Side-chain changes in a minibinder against a Tistrella AMIN domain protein

The starting design was a helical minibinder of 71 residues, modelled against the strands and adjoining loops of an AMIN domain-containing protein from Tistrella. All structures and binding outcomes described here were computed, not measured.

The target sequence, possibly one domain of the protein: MLAVLAGLAAMPAQAEDAAARYRSIFTINGQPQAVMLTLDGTQGPDSRLRLAFGAPRNCIIDFEAVGRRDGVQSFAARRASPGSWCERQLGEMAEVRVLGIEGDEISYEFRTARAPAERHVGLK

The starting binder: DEERRARQRAIEILFRALQAARAAGAPESLIRRLIRGLLYLQFKEDYDDSKRDGSGYAEVFEQNEDFFLSD

Folding the sequences together gives this model.
Amino acid sequence: MLAVLAGLAAMPAQAEDAAARYRSIFTINGQPQAVMLTLDGTQGPDSRLRLAFGAPRNCIIDFEAVGRRDGVQSFAARRASPGSWCERQLGEMAEVRVLGIEGDEISYEFRTARAPAERHVGLK
Amino acid sequence: DEERRARQRAIEILFRALQAARAAGAPESLIRRLIRGLLYLQFKEDYDDSKRDGSGYAEVFEQNEDFFLSD
């Protein structure tokens, strides 16, 4: 009984397993776009990353880790909101490259086959 | 309605300031403050739109409440 209660009390404190959320401002068609990056897991081969685009796009892209080179973890788009701007990015082979995580900030690049890489900072 | 227009103007002003600050090589602390301001206004806009349209993106603001309250 006490061990179960202690386990329940400890569950909210397991922050290291919780998905990290970082917020960025993209520039799309000359306009600001709020984007939330969710990083689930560490920067390993099982890591998953989501970009959630707010209005007016209102869509998400889910990415999976595909490789690490020179300390940079790459994530390739695998799923996106159907019928959305995000699905078009998936079709253009959208990729995120995580350049670094320091403190409450993530530095990353977003690119597609048809657009140059754009660097972003995400804030916790 | 008038509040929405003021917010949209504030978004445009802050976005222009962010672009100018980045081009000028401004300190990271200033860049961060501008980004936070824009995020607040953009998520507020998304929240108000979702309440009117029933889109379900009201959760975006709720999921980021700690982000805005921490600062």

The binder's second helix supplied most of the interface. Its Arg32 formed a salt bridge with target Glu105, while its Ile35 and Arg36 lay against target Leu123. Binder Leu38, Leu39, Gln42 and Phe43 covered the target's strands around Arg23, Ile25 and Ala34, and binder Asp46 reached a target loop at Ala55. The first helix contributed Phe15, and the third added Tyr57, Asn64 and Phe67. Each step changed the best design so far, called the reference, and was compared with it.

The first step combined L39Q and N64G. Binder Leu39 had rested on target Arg23, Ile25 and Ala34, and binder Asn64 had hydrogen-bonded to that same arginine. Following these changes, the complex was predicted to be far less stable. The variant could not be placed reliably, so there were no new contacts to read. A polar amide may have suited the greasy patch poorly, or glycine may have loosened the third helix.

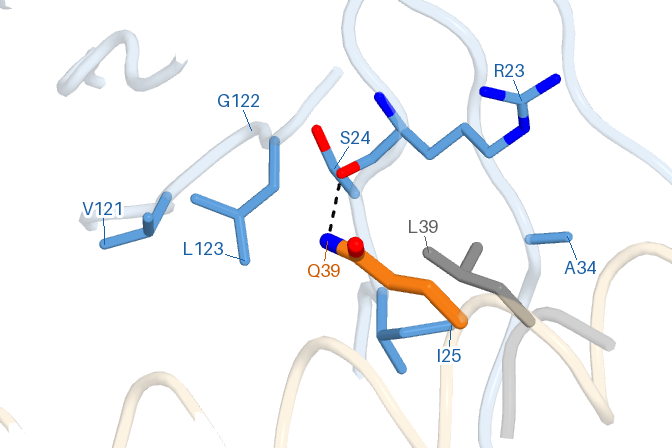
L39Q near target Arg23, Ile25 and Ala34, with the old side chain gray, the new one orange and target residues blue. Dashes in these pictures mark polar contacts in a single prediction; the text follows the consensus of the predictions, so the two can differ.

Next came R36V and N64W. Binder Arg36 had touched target Leu123 and bonded to the backbone of target Lys124, while binder Asn64 had met target Arg23. The pair seemed highly unfavorable to predicted binding. No trustworthy pose emerged, leaving the loss of hydrogen bonds and the bulk of tryptophan as possible causes.

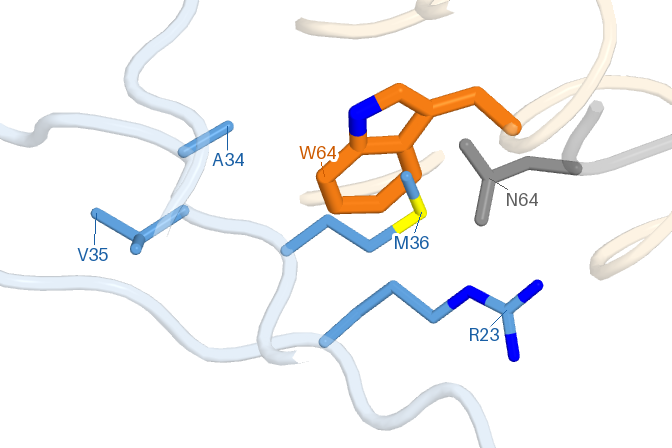
N64W, laid onto the earlier design's pose, near target Arg23, Ala34 and Met36.

F15H and D46I altered two separate patches. Binder Phe15 had covered target Thr27, Gln31 and Pro32, and binder Asp46 had bonded to the backbone of target Ala55. With both made, binding was expected to be much poorer. The binder's position was uncertain, so contacts could not explain the result, though histidine offers less nonpolar surface than phenylalanine.

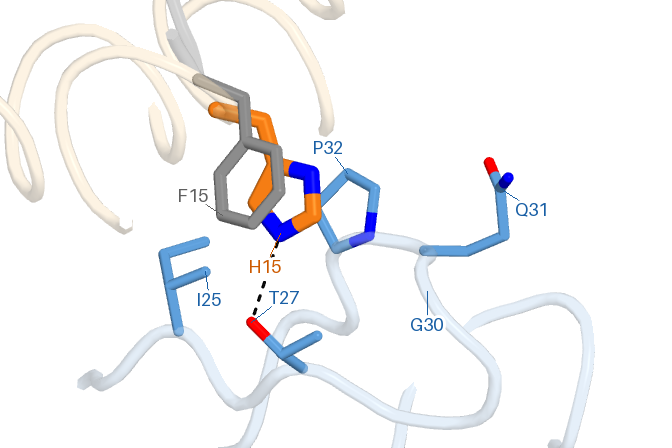
F15H beside target Thr27, Gln31 and Pro32.

L39A and E45Q both fell in the second helix. Leu39 had contacted the target's Arg23, Ile25 and Ala34, whereas binder Glu45 had no lasting partner. The resulting complex was predicted to be far more stable, and this variant became the reference. Binder Ala39 still touched target Arg23 and Ile25, and binder Gln45 made no steady contact. Elsewhere, binder Phe43 gained target Val35 and Met36, and binder Asn64 switched its hydrogen bond from target Arg23 to Arg21. A smaller nonpolar residue may have let the helix settle against the strands, although removing the glutamate's charge could also have helped.

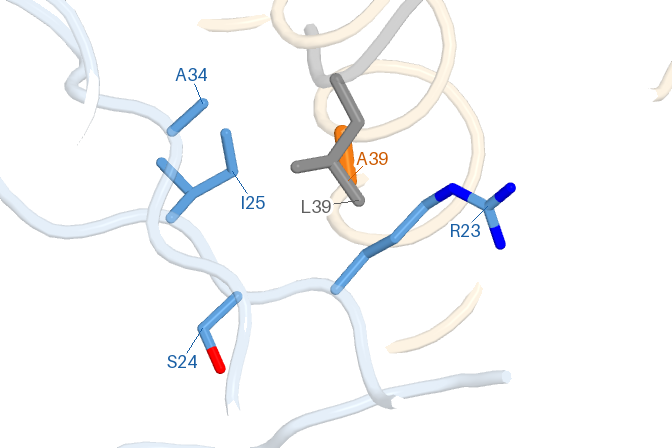
L39A facing target Arg23, Ile25 and Ala34.

The next step paired D46G with F67V. Binder Asp46 had bonded to target Ala55, and binder Phe67 had spread over target Arg21, Tyr22, Arg23 and Met36. In the model the pair appeared favorable to binding, and both changes were carried forward. Gly46 only grazed the target's Ala55 and Asn58, and Val67 lost the target's Tyr22, but binder Ile35 gained target Ile25. These contacts do not readily explain the gain; perhaps removing an acid pressed against the target loop eased the fit.

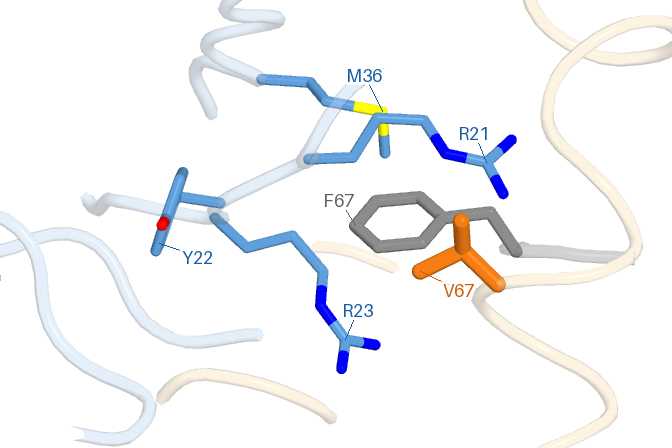
F67V beside target Arg21, Tyr22, Arg23 and Met36.

Q42D and F43Y changed the middle of the interface. Binder Gln42 had hydrogen-bonded to the target backbone at Pro32, Gln33, Ala34 and Ala55. Binder Phe43 had nestled between the target segments Ala34 to Met36 and Ala52 to Gly54. With these changes, predicted binding was much poorer. The shorter Asp42 lost the bonds to target Pro32 and Gln33, while Tyr43 bonded to the backbone of target Met36 and Ala52 but left target Phe53. Burying a charge and a hydroxyl probably cost more than the new bonds returned.

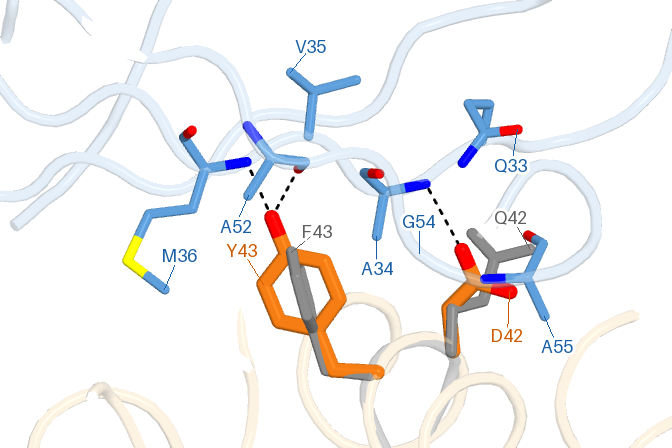
Q42D and F43Y among target Gln33, Ala34, Met36, Ala52 and Ala55.

G46M and Y57F followed. Binder Gly46 had hardly reached the target, while binder Tyr57 had lain along target Asn58, Cys59 and Ile60 and bonded to the backbone of target Phe53 and Gly54. Afterward the modelled complex was about equally stable, so the reference stood. Met46 touched the target's Gly54 and Asn58, and Phe57 kept the ring's packing without the hydrogen bonds. Either the effects offset each other or both were small.

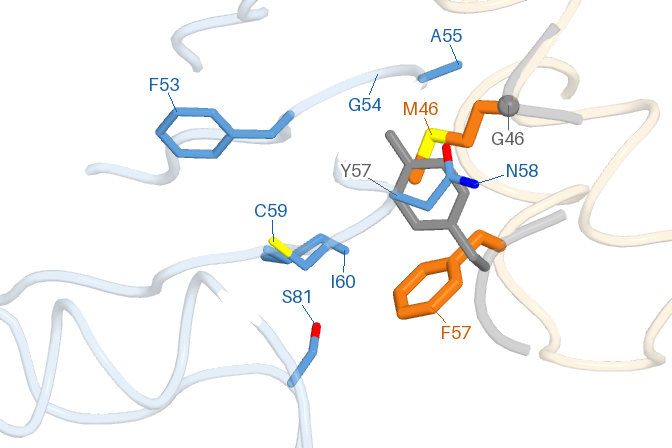
G46M and Y57F near target Gly54, Asn58, Cys59 and Ile60.

F15L was then tried with R36D. Binder Phe15 had leaned on target Gln31 and Pro32. Binder Arg36 had bonded to the backbone of target Lys124 while lying close to the like charge of target Arg23. Placed in the reference, the pair seemed very unfavorable to computed binding. Leu15 retained only the target's Pro32, and Asp36 found no stable partner. Reversing the charge produced no salt bridge, possibly because aspartate was too short, and either loss of contact could have mattered.

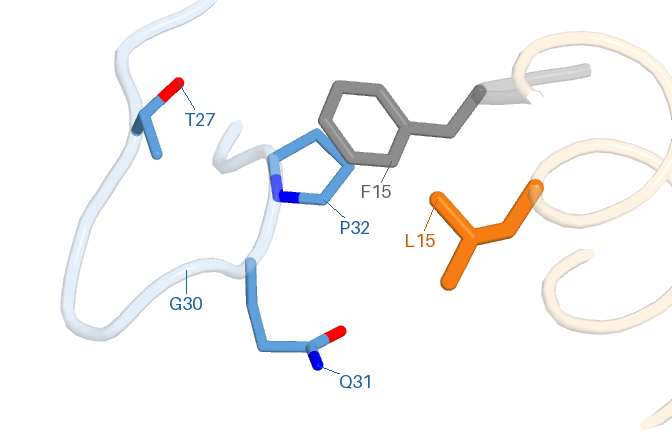
F15L next to target Thr27, Gln31 and Pro32.

E28D and D71P lay at the rim. Binder Glu28 had sat near the similarly charged target Glu105, and the binder's terminal Asp71 had formed a salt bridge with target Arg23. With both made, binding was expected to be comparable, and neither was kept. Neither new residue held on to the target, but binder Arg32 and Arg36 gained salt bridges to target Asp104. Such exposed charge pairs may be fairly interchangeable, since water screens them.

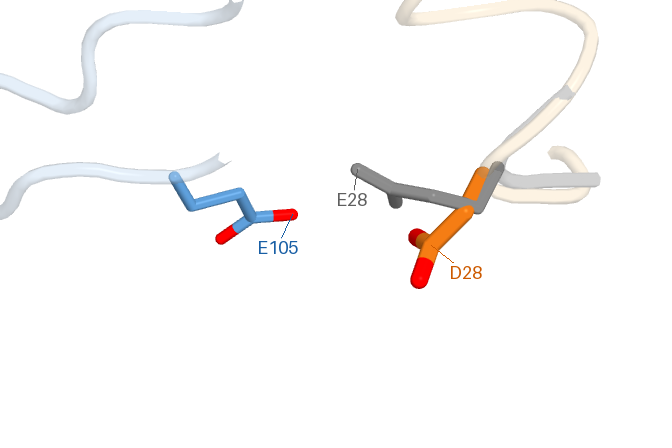
E28D near target Glu105.

Another step joined E28A to Y57F, removing the acid near target Glu105 and the hydroxyl of the tyrosine that had bonded to target Phe53 and Gly54. The complex was predicted to be about as stable as before, and the reference stayed. Binder Ala28 made no steady contact, while binder Phe57 lay against target Phe53, Gly54 and Asn58 through Ile60. Both variants carrying Y57F suggested that the ring mattered more than its hydroxyl.

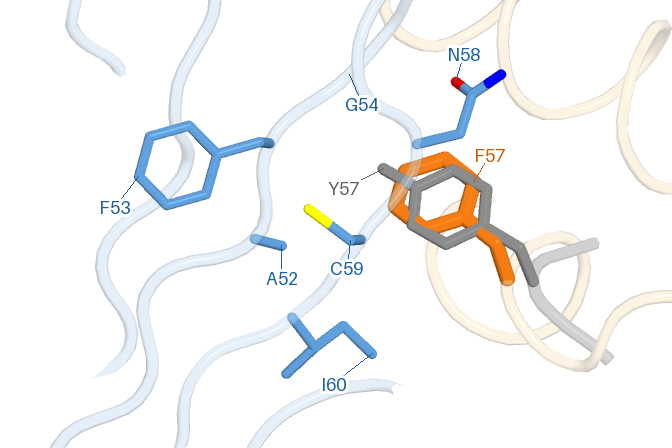
Y57F alongside target Phe53, Gly54, Asn58 and Ile60.

F15W and Q42S enlarged the binder ring on target Gln31 and Pro32 and shortened the side chain that had bonded along target Pro32 to Ala34. Together they appeared strongly unfavorable to predicted binding. Trp15 reached the target's Ile25 and bonded to its backbone at Gly30, but Ser42 kept hydrogen bonds only to target Ala55. Serine was probably too short to replace glutamine, though tryptophan may have shared the blame.

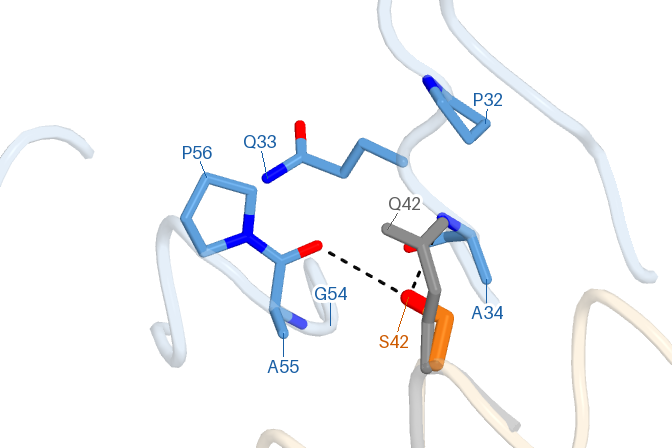
Q42S near target Pro32, Gln33, Ala34 and Ala55.

Q42A and F43L replaced the same glutamine and the binder ring lodged between target Met36 and Phe53. With these changes, binding was expected to be far weaker. Ala42 kept only a bond between its own backbone and that of target Ala55, and Leu43 reached just the target's Ala34 and Met36. Binder Tyr57 also lost its hydrogen bonds, suggesting that an underfilled center loosened neighboring contacts.

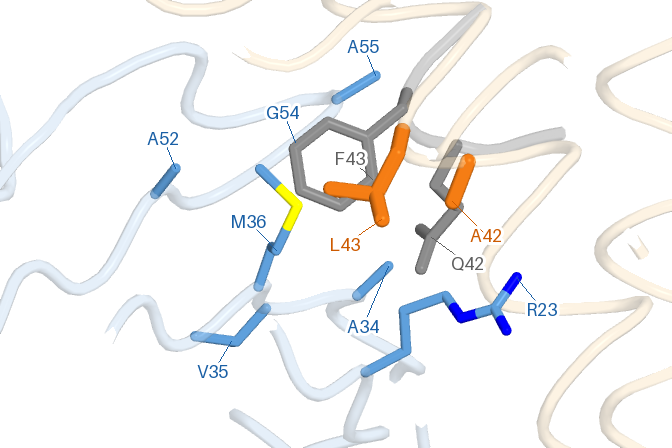
Q42A and F43L among target Ala34, Met36, Ala52 and Ala55.

I35F came with F68D. Binder Ile35 had touched target Ile25 and Leu123, and Phe68, in the binder's third helix, had touched target Arg23 and Met36. Following the changes, the modelled complex was less stable. Phe35 added the target's Arg23 and Ser24, but Asp68 made no lasting contact, and binder Phe43 lost target Ala52 and Phe53. Removing nonpolar cover from target Met36 was a plausible cause.

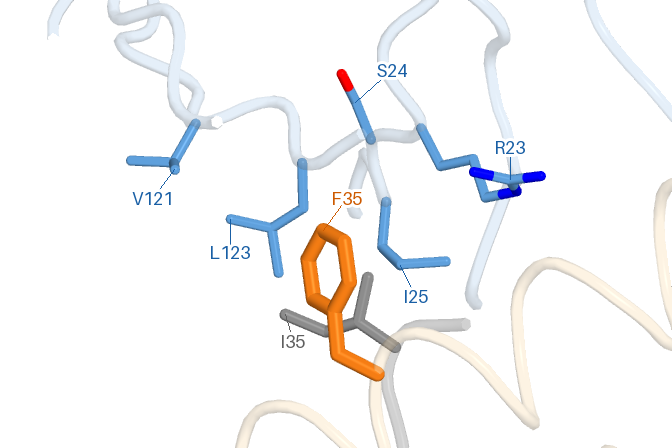
I35F beside target Arg23, Ser24, Ile25 and Leu123.

Q45V was then combined with V67F. Binder Gln45 had come to rest on target Ala55, and binder Val67 on target Arg21, Arg23 and Met36. The pair seemed favorable to predicted binding, and the variant became the reference. Val45 kept the same partner, while the restored Phe67 added the target's Tyr22 and Lys124 and a backbone hydrogen bond to target Arg23. The ring probably filled this broad patch better, hinting that the earlier gain had come from D46G, although no step separated these changes.

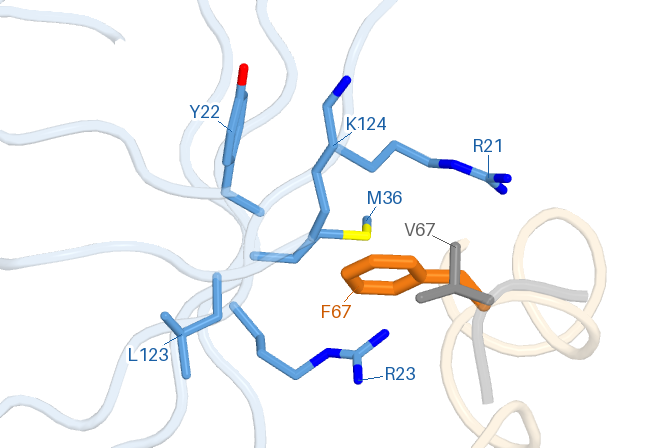
V67F against target Arg21, Tyr22, Arg23, Met36 and Lys124.

I35F and L38I changed two binder residues that had shared target Ile25, the former also touching target Leu123. With both made, computed binding was comparable, and the reference was retained. Phe35 extended to the target's Arg23, Ser24 and Val121, and Ile38 kept its partner, but binder Arg32 lost its salt bridge to target Glu105. This patch seemed to tolerate different nonpolar shapes, which pointed toward F68D as the earlier liability.

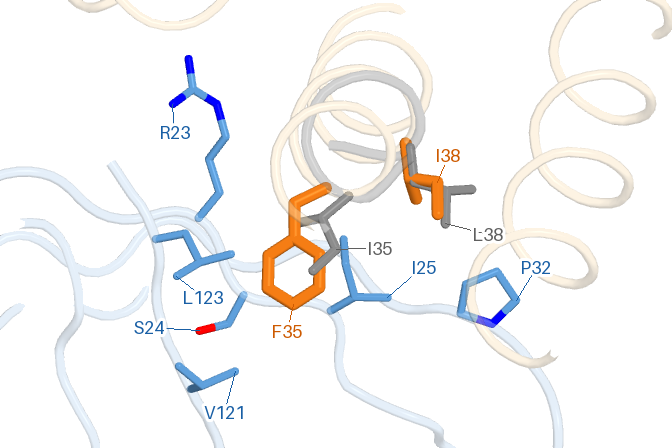
I35F and L38I near target Arg23, Ile25, Val121 and Leu123.

F15A and D66F replaced the binder ring on target Thr27, Gln31 and Pro32 and a third-helix aspartate that had formed a salt bridge with target Arg21. The complex was then predicted to be much less stable. Ala15 touched only the target's Pro32, Phe66 merely brushed its Met36, and binder Asn64 lost its bond to target Arg21. Reduced packing and the loss of that arginine's polar partners could each have contributed.

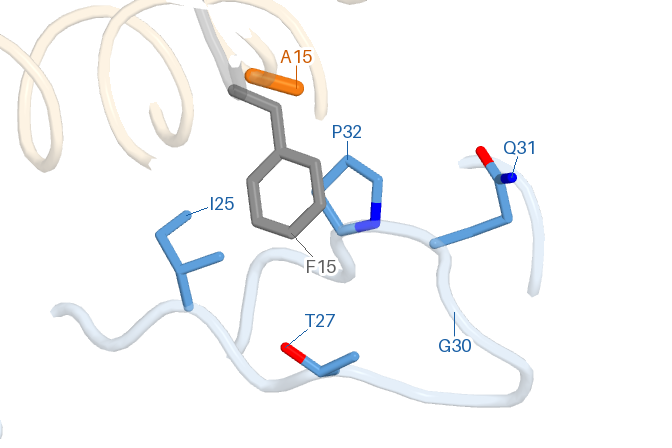
F15A beside target Thr27, Gln31 and Pro32.

F43Y was paired with G46I. Binder Phe43 had filled the space between target Met36 and Phe53, and binder Gly46 had skimmed target Ala55 and Asn58. With these changes, binding was expected to be much poorer. Tyr43 bonded to the backbone of target Met36 and Ala52 but lost much of its packing, while Ile46 pressed on the target's Gly54, Ala55 and Asn58. The hydroxyl may have displaced the ring, or branched isoleucine may have crowded a spot that accommodated flexible methionine.

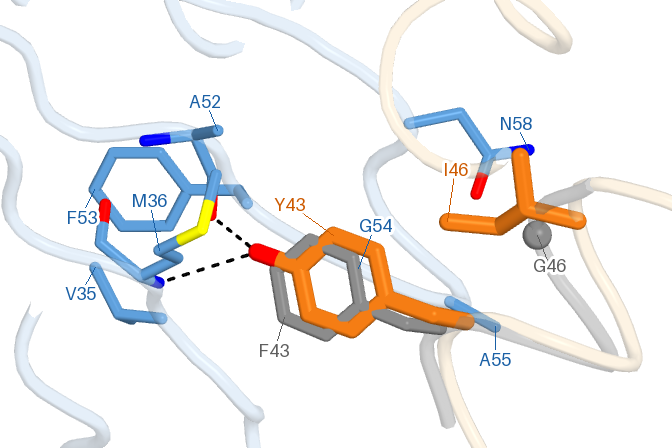
F43Y and G46I among target Met36, Ala52, Gly54, Ala55 and Asn58.

The best design overall was the reference produced by Q45V and V67F. It differed from the start by L39A, E45V and D46G, had a confidently modelled interface, and was predicted to bind far better.

Its sequence: DEERRARQRAIEILFRALQAARAAGAPESLIRRLIRGLAYLQFKVGYDDSKRDGSGYAEVFEQNEDFFLSD

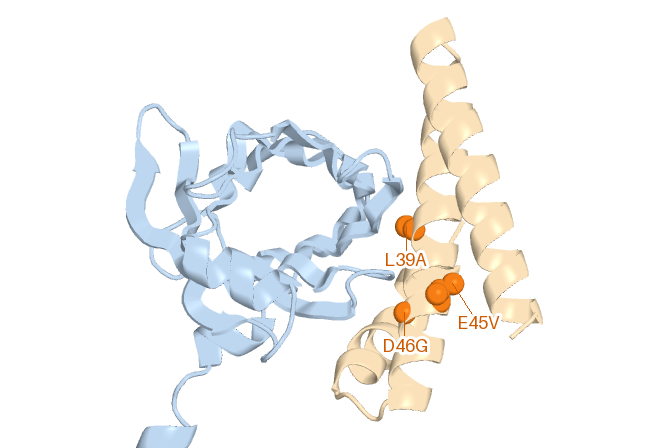
The whole final complex, with the target pale blue, the binder pale orange and side chains that differ from the start as orange spheres.

For this target, the predictions favored a binder centered on Gln42, long enough to hydrogen-bond along the target backbone, and Phe43, a plain aromatic ring between target Met36 and Phe53. Around them they favored binder Phe15 over target Pro32, an aromatic ring at binder position 57, and binder Phe67 and Phe68 by target Met36. The best design also kept binder Asn64 and Asp66 as polar partners for target Arg21, and binder Arg36 reaching target Lys124. Along the binder's second helix, the preferred combination was alanine at 39, valine at 45 and glycine at 46, with some freedom among nonpolar residues at 35 and 38. Charges at binder positions 28 and 71 seemed to matter little. Although the changes were always tested in pairs, the predictions argued against shortening binder Gln42 or Arg36, replacing its Phe15 or Phe43, or placing isoleucine at its position 46.